# Side-chain changes in a minibinder against an ESAT-6-like protein

The target is an ESAT-6-like protein from Eubacteriales.

Target sequence: MADSIKISTQVLLDTATKVRNCNTNMDAKLQDIMKTMKDLDATWKSDAATAIIANMNALQPEFERYKTIVESYAKFLEKSAQSYEQTEQSVQTYADQFK

Starting minibinder sequence: SKKPTPEEFAEKFRRLMEAFRSLQEETSEELRSILRELAESSDEEIARIARAMLKAYDKIMSQ

All structures and binding outcomes here are computed, not measured, and reflect how a structure prediction model rates each variant's interface.

## F to Q at 13, L to E at 16

Changing the binder's F to Q at position 13 and L to E at position 16 sharply decreases predicted affinity. In the parent sequence, these first-helix residues cover a largely nonpolar target patch: F13 meets M37, L40, D41, A49 and I52, while L16 meets T36 and M37. The variant cannot be placed reliably, perhaps because burying an amide and a charge here is costly.

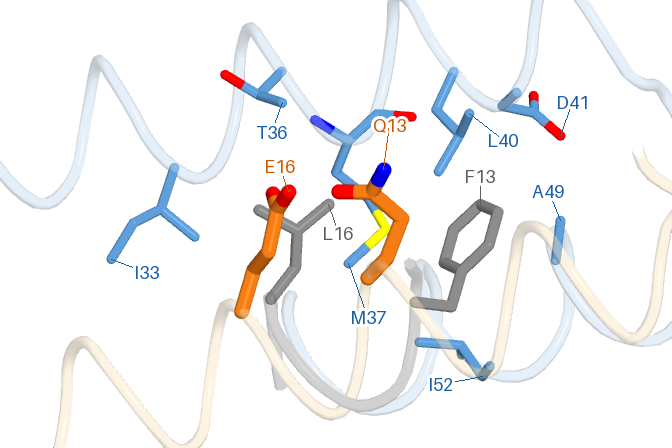
F to Q at 13 and L to E at 16, overlaid on the parent pose near target M37, L40 and I52, with old side chains gray, new ones orange and target residues blue. These views use one predicted model apiece and draw its polar contacts as dashes; the text goes by what most predictions agree on, which may be fewer bonds.

## L to A at 16, I to V at 46

With L to A at position 16 and I to V at position 46, predicted binding is essentially unchanged, and the parent sequence stays. A16 keeps target M37 but loses T36. On the binder's second helix, V46 keeps target L12 and Y84 but loses S8. Smaller nonpolar side chains seem to preserve enough of both patches.

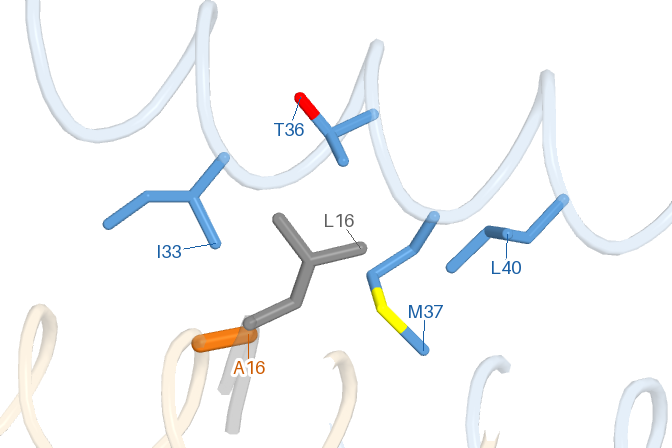
L to A at 16, beside target T36 and M37.

## L to F at 16, Q to E at 24

The variant with L to F at position 16 and Q to E at position 24 is a much poorer predicted binder. Its placement is uncertain. A ring may crowd target T36 and M37, where alanine is tolerated, or the new charge may suit target F63 less well than the neutral Q24 does.

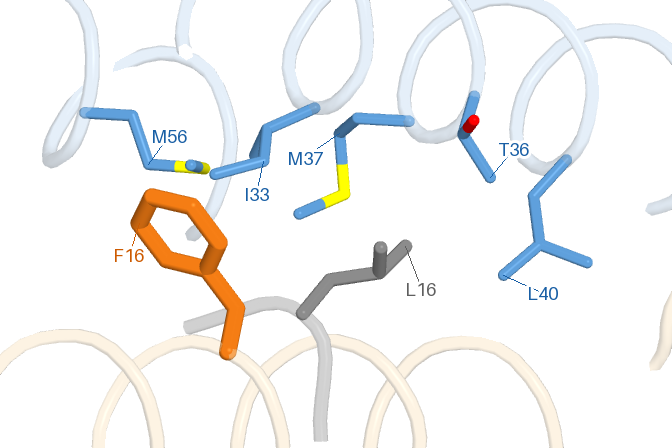
L to F at 16, overlaid on the parent pose near target T36 and M37.

## Q to N at 24, I to T at 46

Together, Q to N at position 24 and I to T at position 46 are predicted to be very harmful. No dependable complex emerges. Asparagine may be too short to reach target F63. Threonine resembles the tolerated valine in shape, but could bring an unsatisfied hydroxyl against target L12.

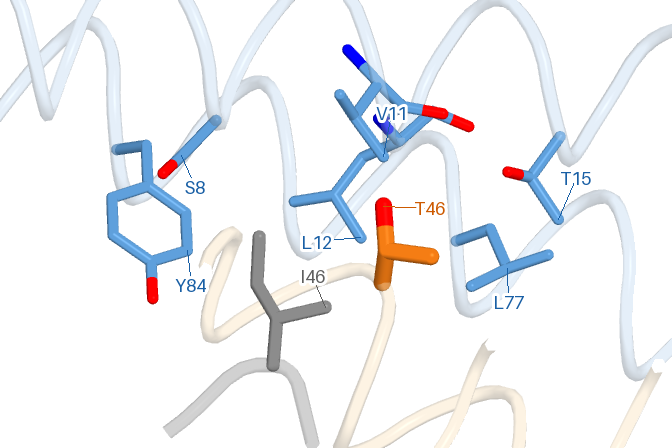
I to T at 46, overlaid on the parent pose near target S8, L12 and Y84.

## T to Y at 27, E to W at 37

Predicted binding is greatly reduced by T to Y at position 27 with E to W at position 37. The binder's small T27 sits against target M26 and Y66, with a backbone hydrogen bond to the latter, whereas E37 only grazes target K18. The model finds no convincing arrangement. Crowding at 27 is plausible, though tryptophan may contribute.

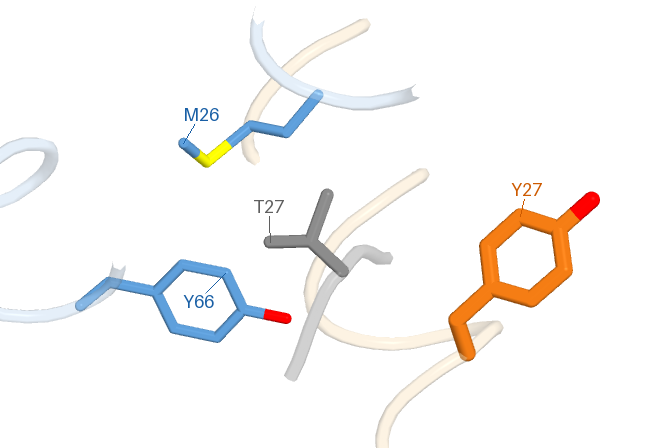
T to Y at 27, overlaid on the parent pose beside target M26 and Y66.

## Q to R at 24, T to I at 27

Predicted affinity decreases with Q to R at position 24 and T to I at position 27. R24 retains target F63 and adds a salt bridge to E62, while I27 keeps threonine's contacts and adds target N25. Elsewhere, binder L23 loses target M26 and binder I60 loses its backbone hydrogen bond to R65. The gains apparently fail to offset disturbed packing.

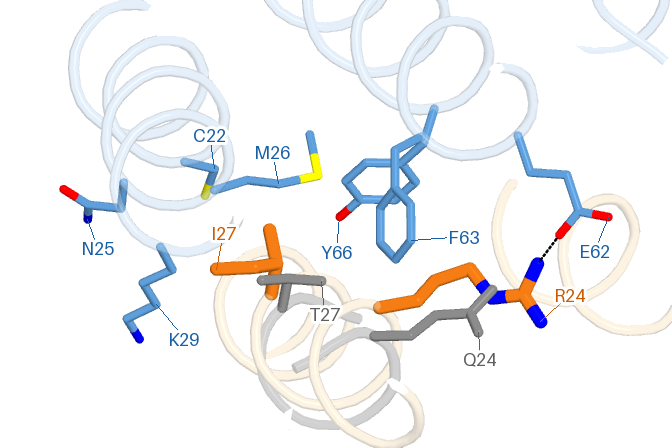
Q to R at 24 and T to I at 27, among target M26, E62, F63 and Y66.

## F to Y at 20, E to M at 37

Combining F to Y at position 20 with E to M at position 37 gives a far poorer predicted binder. F20 lies in a hydrophobic pocket formed by target L30, I33, M56, L59 and F63, where an added hydroxyl might lack both room and a partner. Without a trustworthy structure, an effect of the peripheral M37 on the binder cannot be excluded.

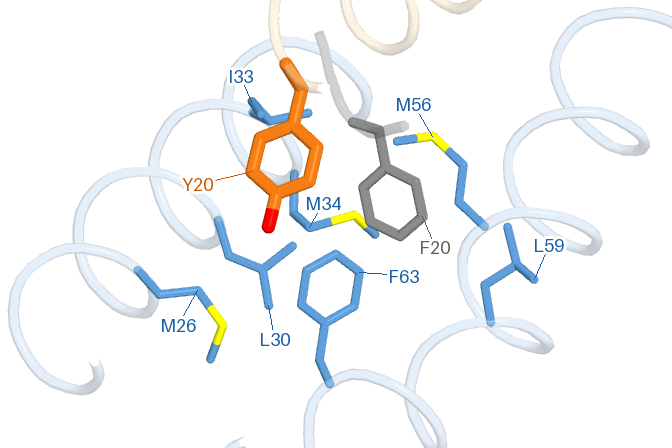
F to Y at 20, overlaid on the parent pose among target L30, I33, M56, L59 and F63.

## Q to N at 24, E to R at 26

Q to N at position 24, now with E to R at position 26, strongly reduces predicted binding. The binding mode is unresolved. E26 lies just within reach of target K29, so arginine could introduce repulsion. Both variants with N24 fare badly, which casts suspicion on that change without isolating it.

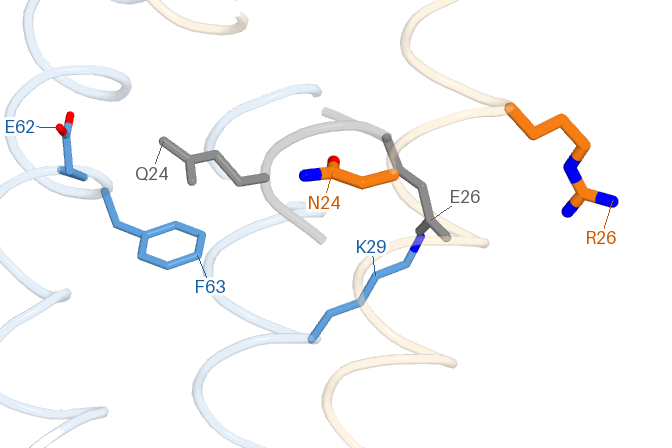
Q to N at 24 and E to R at 26, overlaid on the parent pose near target K29, E62 and F63.

## L to I at 31, A to V at 56

L to I at position 31 and A to V at position 56 are predicted to be harmless, but bring no clear gain and are not kept. Binder residue 31 trades target V19 for C22 and V70. Residue 56, previously skimming target Y73, now meets V91 and Q92. Binder I34 loses target V19 and binder I49 loses F76, so contacts appear redistributed rather than improved.

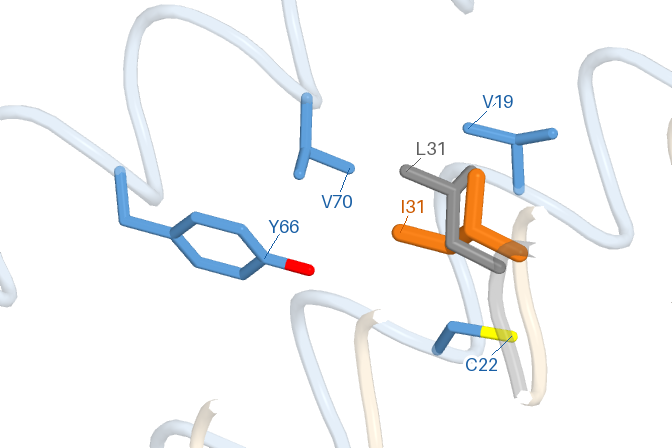
L to I at 31, among target V19, C22 and V70.

## L to F at 23, E to D at 30

A large decrease in predicted affinity follows L to F at position 23 and E to D at position 30. L23 fits among target M26, K29, L30 and F63, while E30 rests against C22. The variant has no well-defined placement. Phenylalanine may overfill its site, and aspartate is both shorter and less favorable in a helix than glutamate.

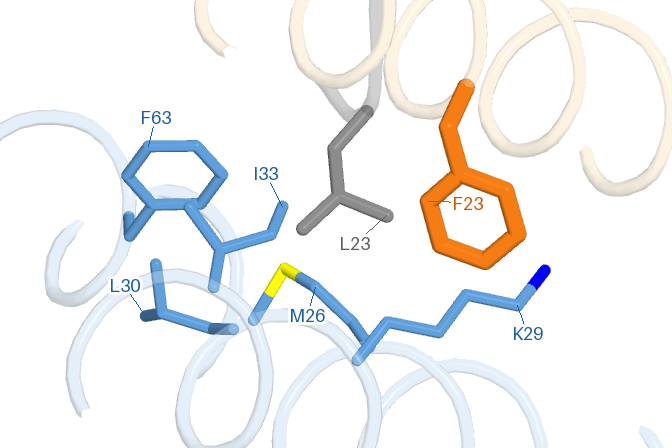
L to F at 23, overlaid on the parent pose among target M26, K29, L30 and F63.

## L to M at 35, I to L at 46

The changes L to M at position 35 and I to L at position 46 make a much poorer predicted binder. L35 rests on target Y73, but M35 only brushes V19, Y73 and L77. L46 retains target S8, L12 and Y84. Binder L38 loses target T15, while T27 gains C22. Looser packing may matter, though these modest shifts hardly explain so large a drop.

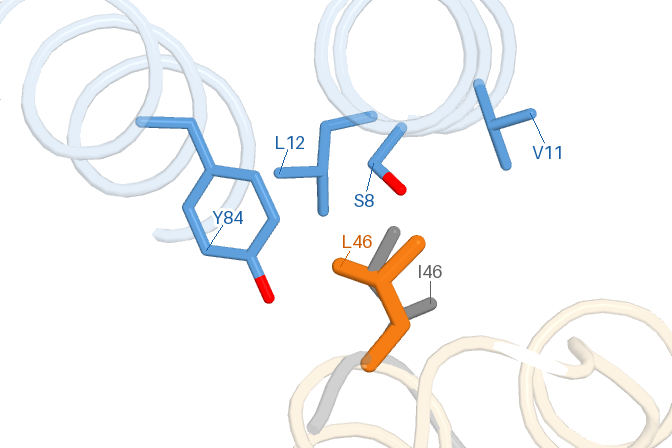
I to L at 46, beside target S8, L12 and Y84.

## T to F at 27, I to L at 34

T to F at position 27 with I to L at position 34 is predicted to be highly harmful. The complex cannot be modelled with confidence. As with tyrosine, a ring at 27 may not fit against target M26 and Y66, although reshaping residue 34 beside target K18 and V19 could also count.

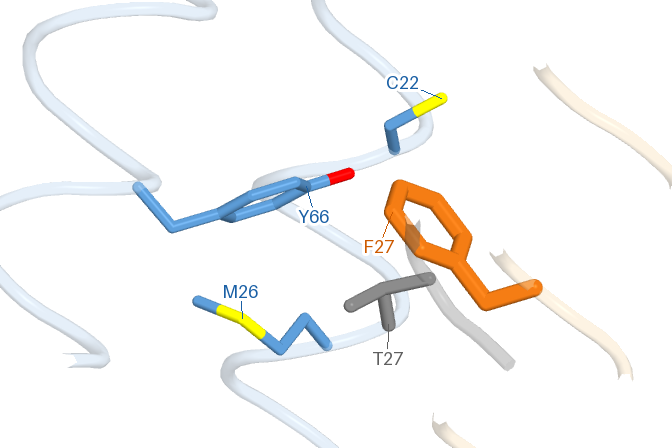
T to F at 27, overlaid on the parent pose near target C22, M26 and Y66.

## F to Y at 13, I to E at 60

With F to Y at position 13 and I to E at position 60, predicted affinity increases, and this variant becomes the parent sequence. Y13 keeps target L40, A49 and I52, loses M37, and hydrogen-bonds to the backbone of D41. On the second helix, E60 keeps target I69 and forms a salt bridge with R65. Binder L16 also gains target M56, and binder E26 pairs with K29. Both changes plausibly help by adding a polar partner while retaining packing, but their shares are unknown.

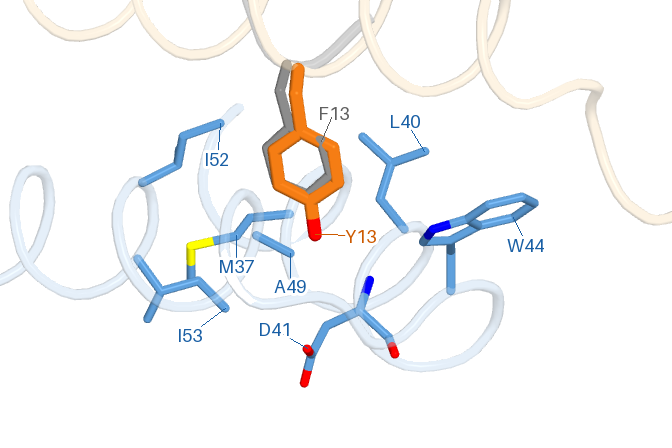
F to Y at 13, among target L40, D41, A49 and I52.

## L to V at 23, I to N at 34

Predicted binding is about the same after L to V at position 23 and I to N at position 34, so neither is adopted. V23 loses target I33 but keeps M26, K29, L30 and F63. N34 keeps target K18 and loses V19. Position 23 seems to tolerate shrinking, and position 34 need not be hydrophobic.

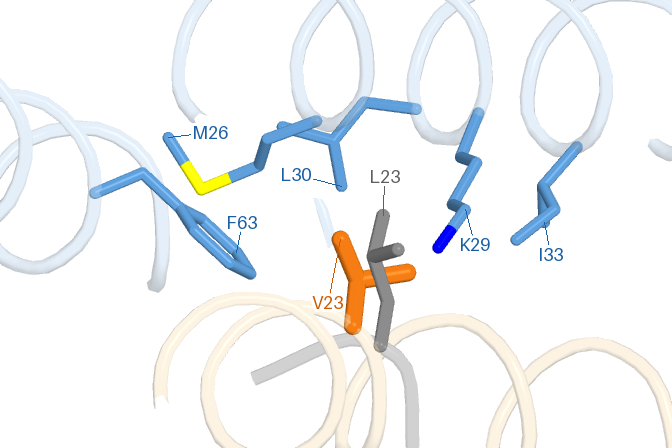
L to V at 23, among target M26, K29, L30, I33 and F63.

## A to L at 19, E to P at 30

Predicted affinity falls steeply with A to L at position 19 and E to P at position 30. In the parent sequence, A19 contacts target I33, and E30 touches C22 and hydrogen-bonds to N25. No reliable structure results. Proline probably disrupts the first helix, and leucine may be too large against I33.

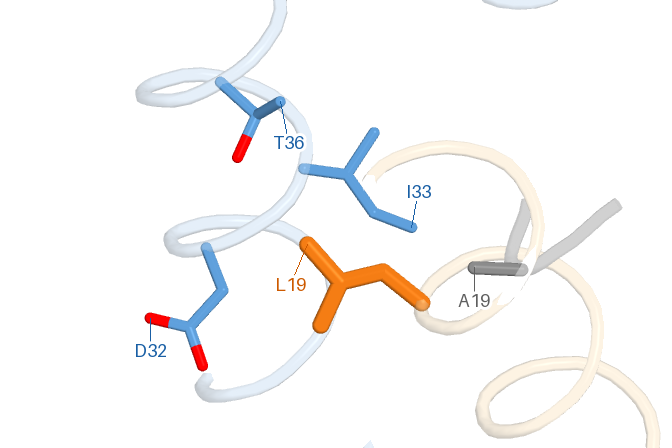
A to L at 19, overlaid on the parent pose near target D32, I33 and T36.

## L to H at 16, I to Y at 46

Introducing L to H at position 16 and I to Y at position 46 greatly reduces predicted binding. The binder shifts on the target. H16 leaves target T36, M37 and M56, contacting K29 and I33 and hydrogen-bonding to D32. Y46 leaves target S8 and L12 for S80 and T87, retaining Y84. Binder Y13 loses target L40 and A49. The rings may not fit the original sites.

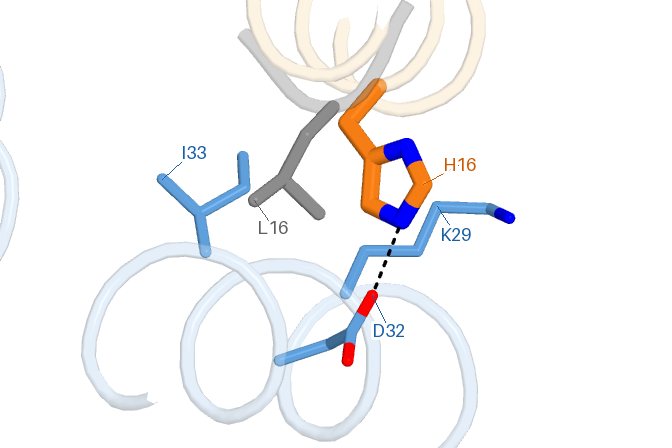
L to H at 16 beside target K29, D32 and I33, with the parent binder overlaid on the new pose.

## Y to H at 13, A to K at 56

Y to H at position 13 and A to K at position 56 leave predicted binding effectively unchanged, and the parent sequence stands. H13 retains only target I52, while K56, like alanine, scarcely reaches target Y73. That tyrosine gains a hydrogen bond with binder E60 and loses one with binder M53. The contacts do not clearly explain why the losses at 13 cost so little.

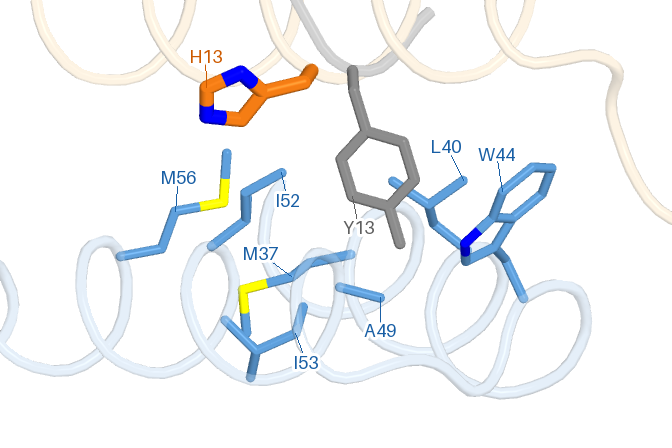
Y to H at 13, near target L40, A49 and I52.

## T to I at 27, E to L at 60

The variant carrying T to I at position 27 and E to L at position 60 is a poorer predicted binder. I27 keeps target M26 but exchanges Y66, including the hydrogen bond, for F63. L60 cannot form the salt bridge to target R65 and hardly reaches I69. As in the earlier I27 variant, binder L23 loses target M26, suggesting that extra bulk at 27 displaces its neighbor.

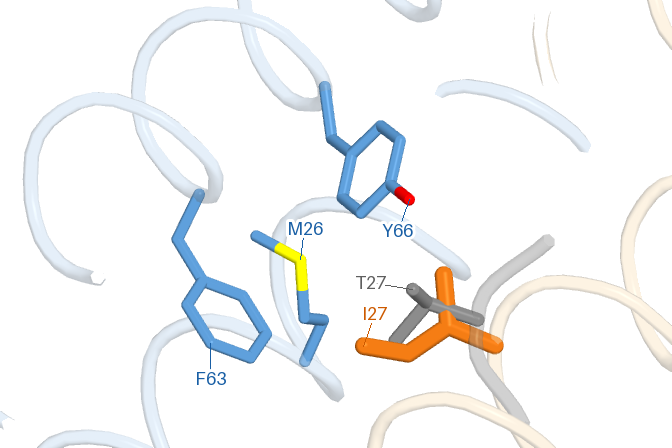
T to I at 27, among target M26, F63 and Y66.

## F to L at 20, E to I at 45

Predicted binding is improved by F to L at position 20 and E to I at position 45, and both are kept. L20 gives up target L30 but holds I33, M56, L59 and F63. On the second helix, I45 lies against target Y84, which glutamate only grazed. Binder Q24 moves from target F63 to Y66, T27 gains C22, and S28 gains a backbone hydrogen bond to Y66. The smaller L20 may let the helix settle differently while I45 adds nonpolar contact; either could drive the gain.

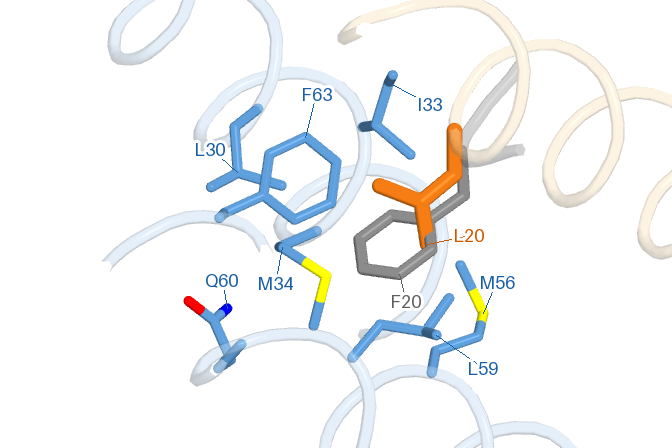
F to L at 20, among target L30, I33, M56, L59 and F63.

## The resulting design

The best design carries F to Y at position 13, F to L at position 20, E to I at position 45 and I to E at position 60. It is a far better predicted binder than the starting sequence, with a confidently modelled interface.

Final sequence: SKKPTPEEFAEKYRRLMEALRSLQEETSEELRSILRELAESSDEIIARIARAMLKAYDKEMSQ

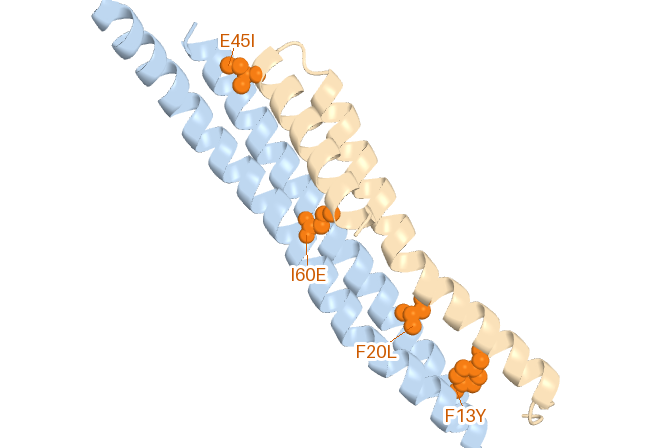
The final complex, with the target pale blue, the binder pale orange and the side chains that differ from the start as orange spheres.

## What this target wants from a binder

The predictions favor a long, mostly nonpolar face with carefully sized side chains. On the binder's first helix, F9, Y13 and L16 cover the target region around M37 and L40, while L20 and L23 meet at target F63. Position 13 accepts a ring, with tyrosine in the best design, and position 20 suits a hydrocarbon side chain. Leucine or something smaller and nonpolar serves at 16 and 23. Glutamine at 24 and the small threonine at 27 face target Y66, and no replacement tested at either position matches them.

On the second helix, the predictions favor isoleucine at 45 against target Y84 and isoleucine or valine at 46 against L12. M53 and Y57 cover target Y73 but are never varied. Glutamate suits position 60, near target R65 and I69. Its salt bridge and the hydrogen bond from Y13 are not seen in the final model, however, so neither appears essential. Position 56 is permissive.

Because every variant pairs changes, the cautions remain inferences. The predictions disfavor rings at 16, 23 and 27, isoleucine at 27, charge at 16, a hydroxyl in the pocket at 20, threonine, leucine or tyrosine at 46, and proline within the first helix.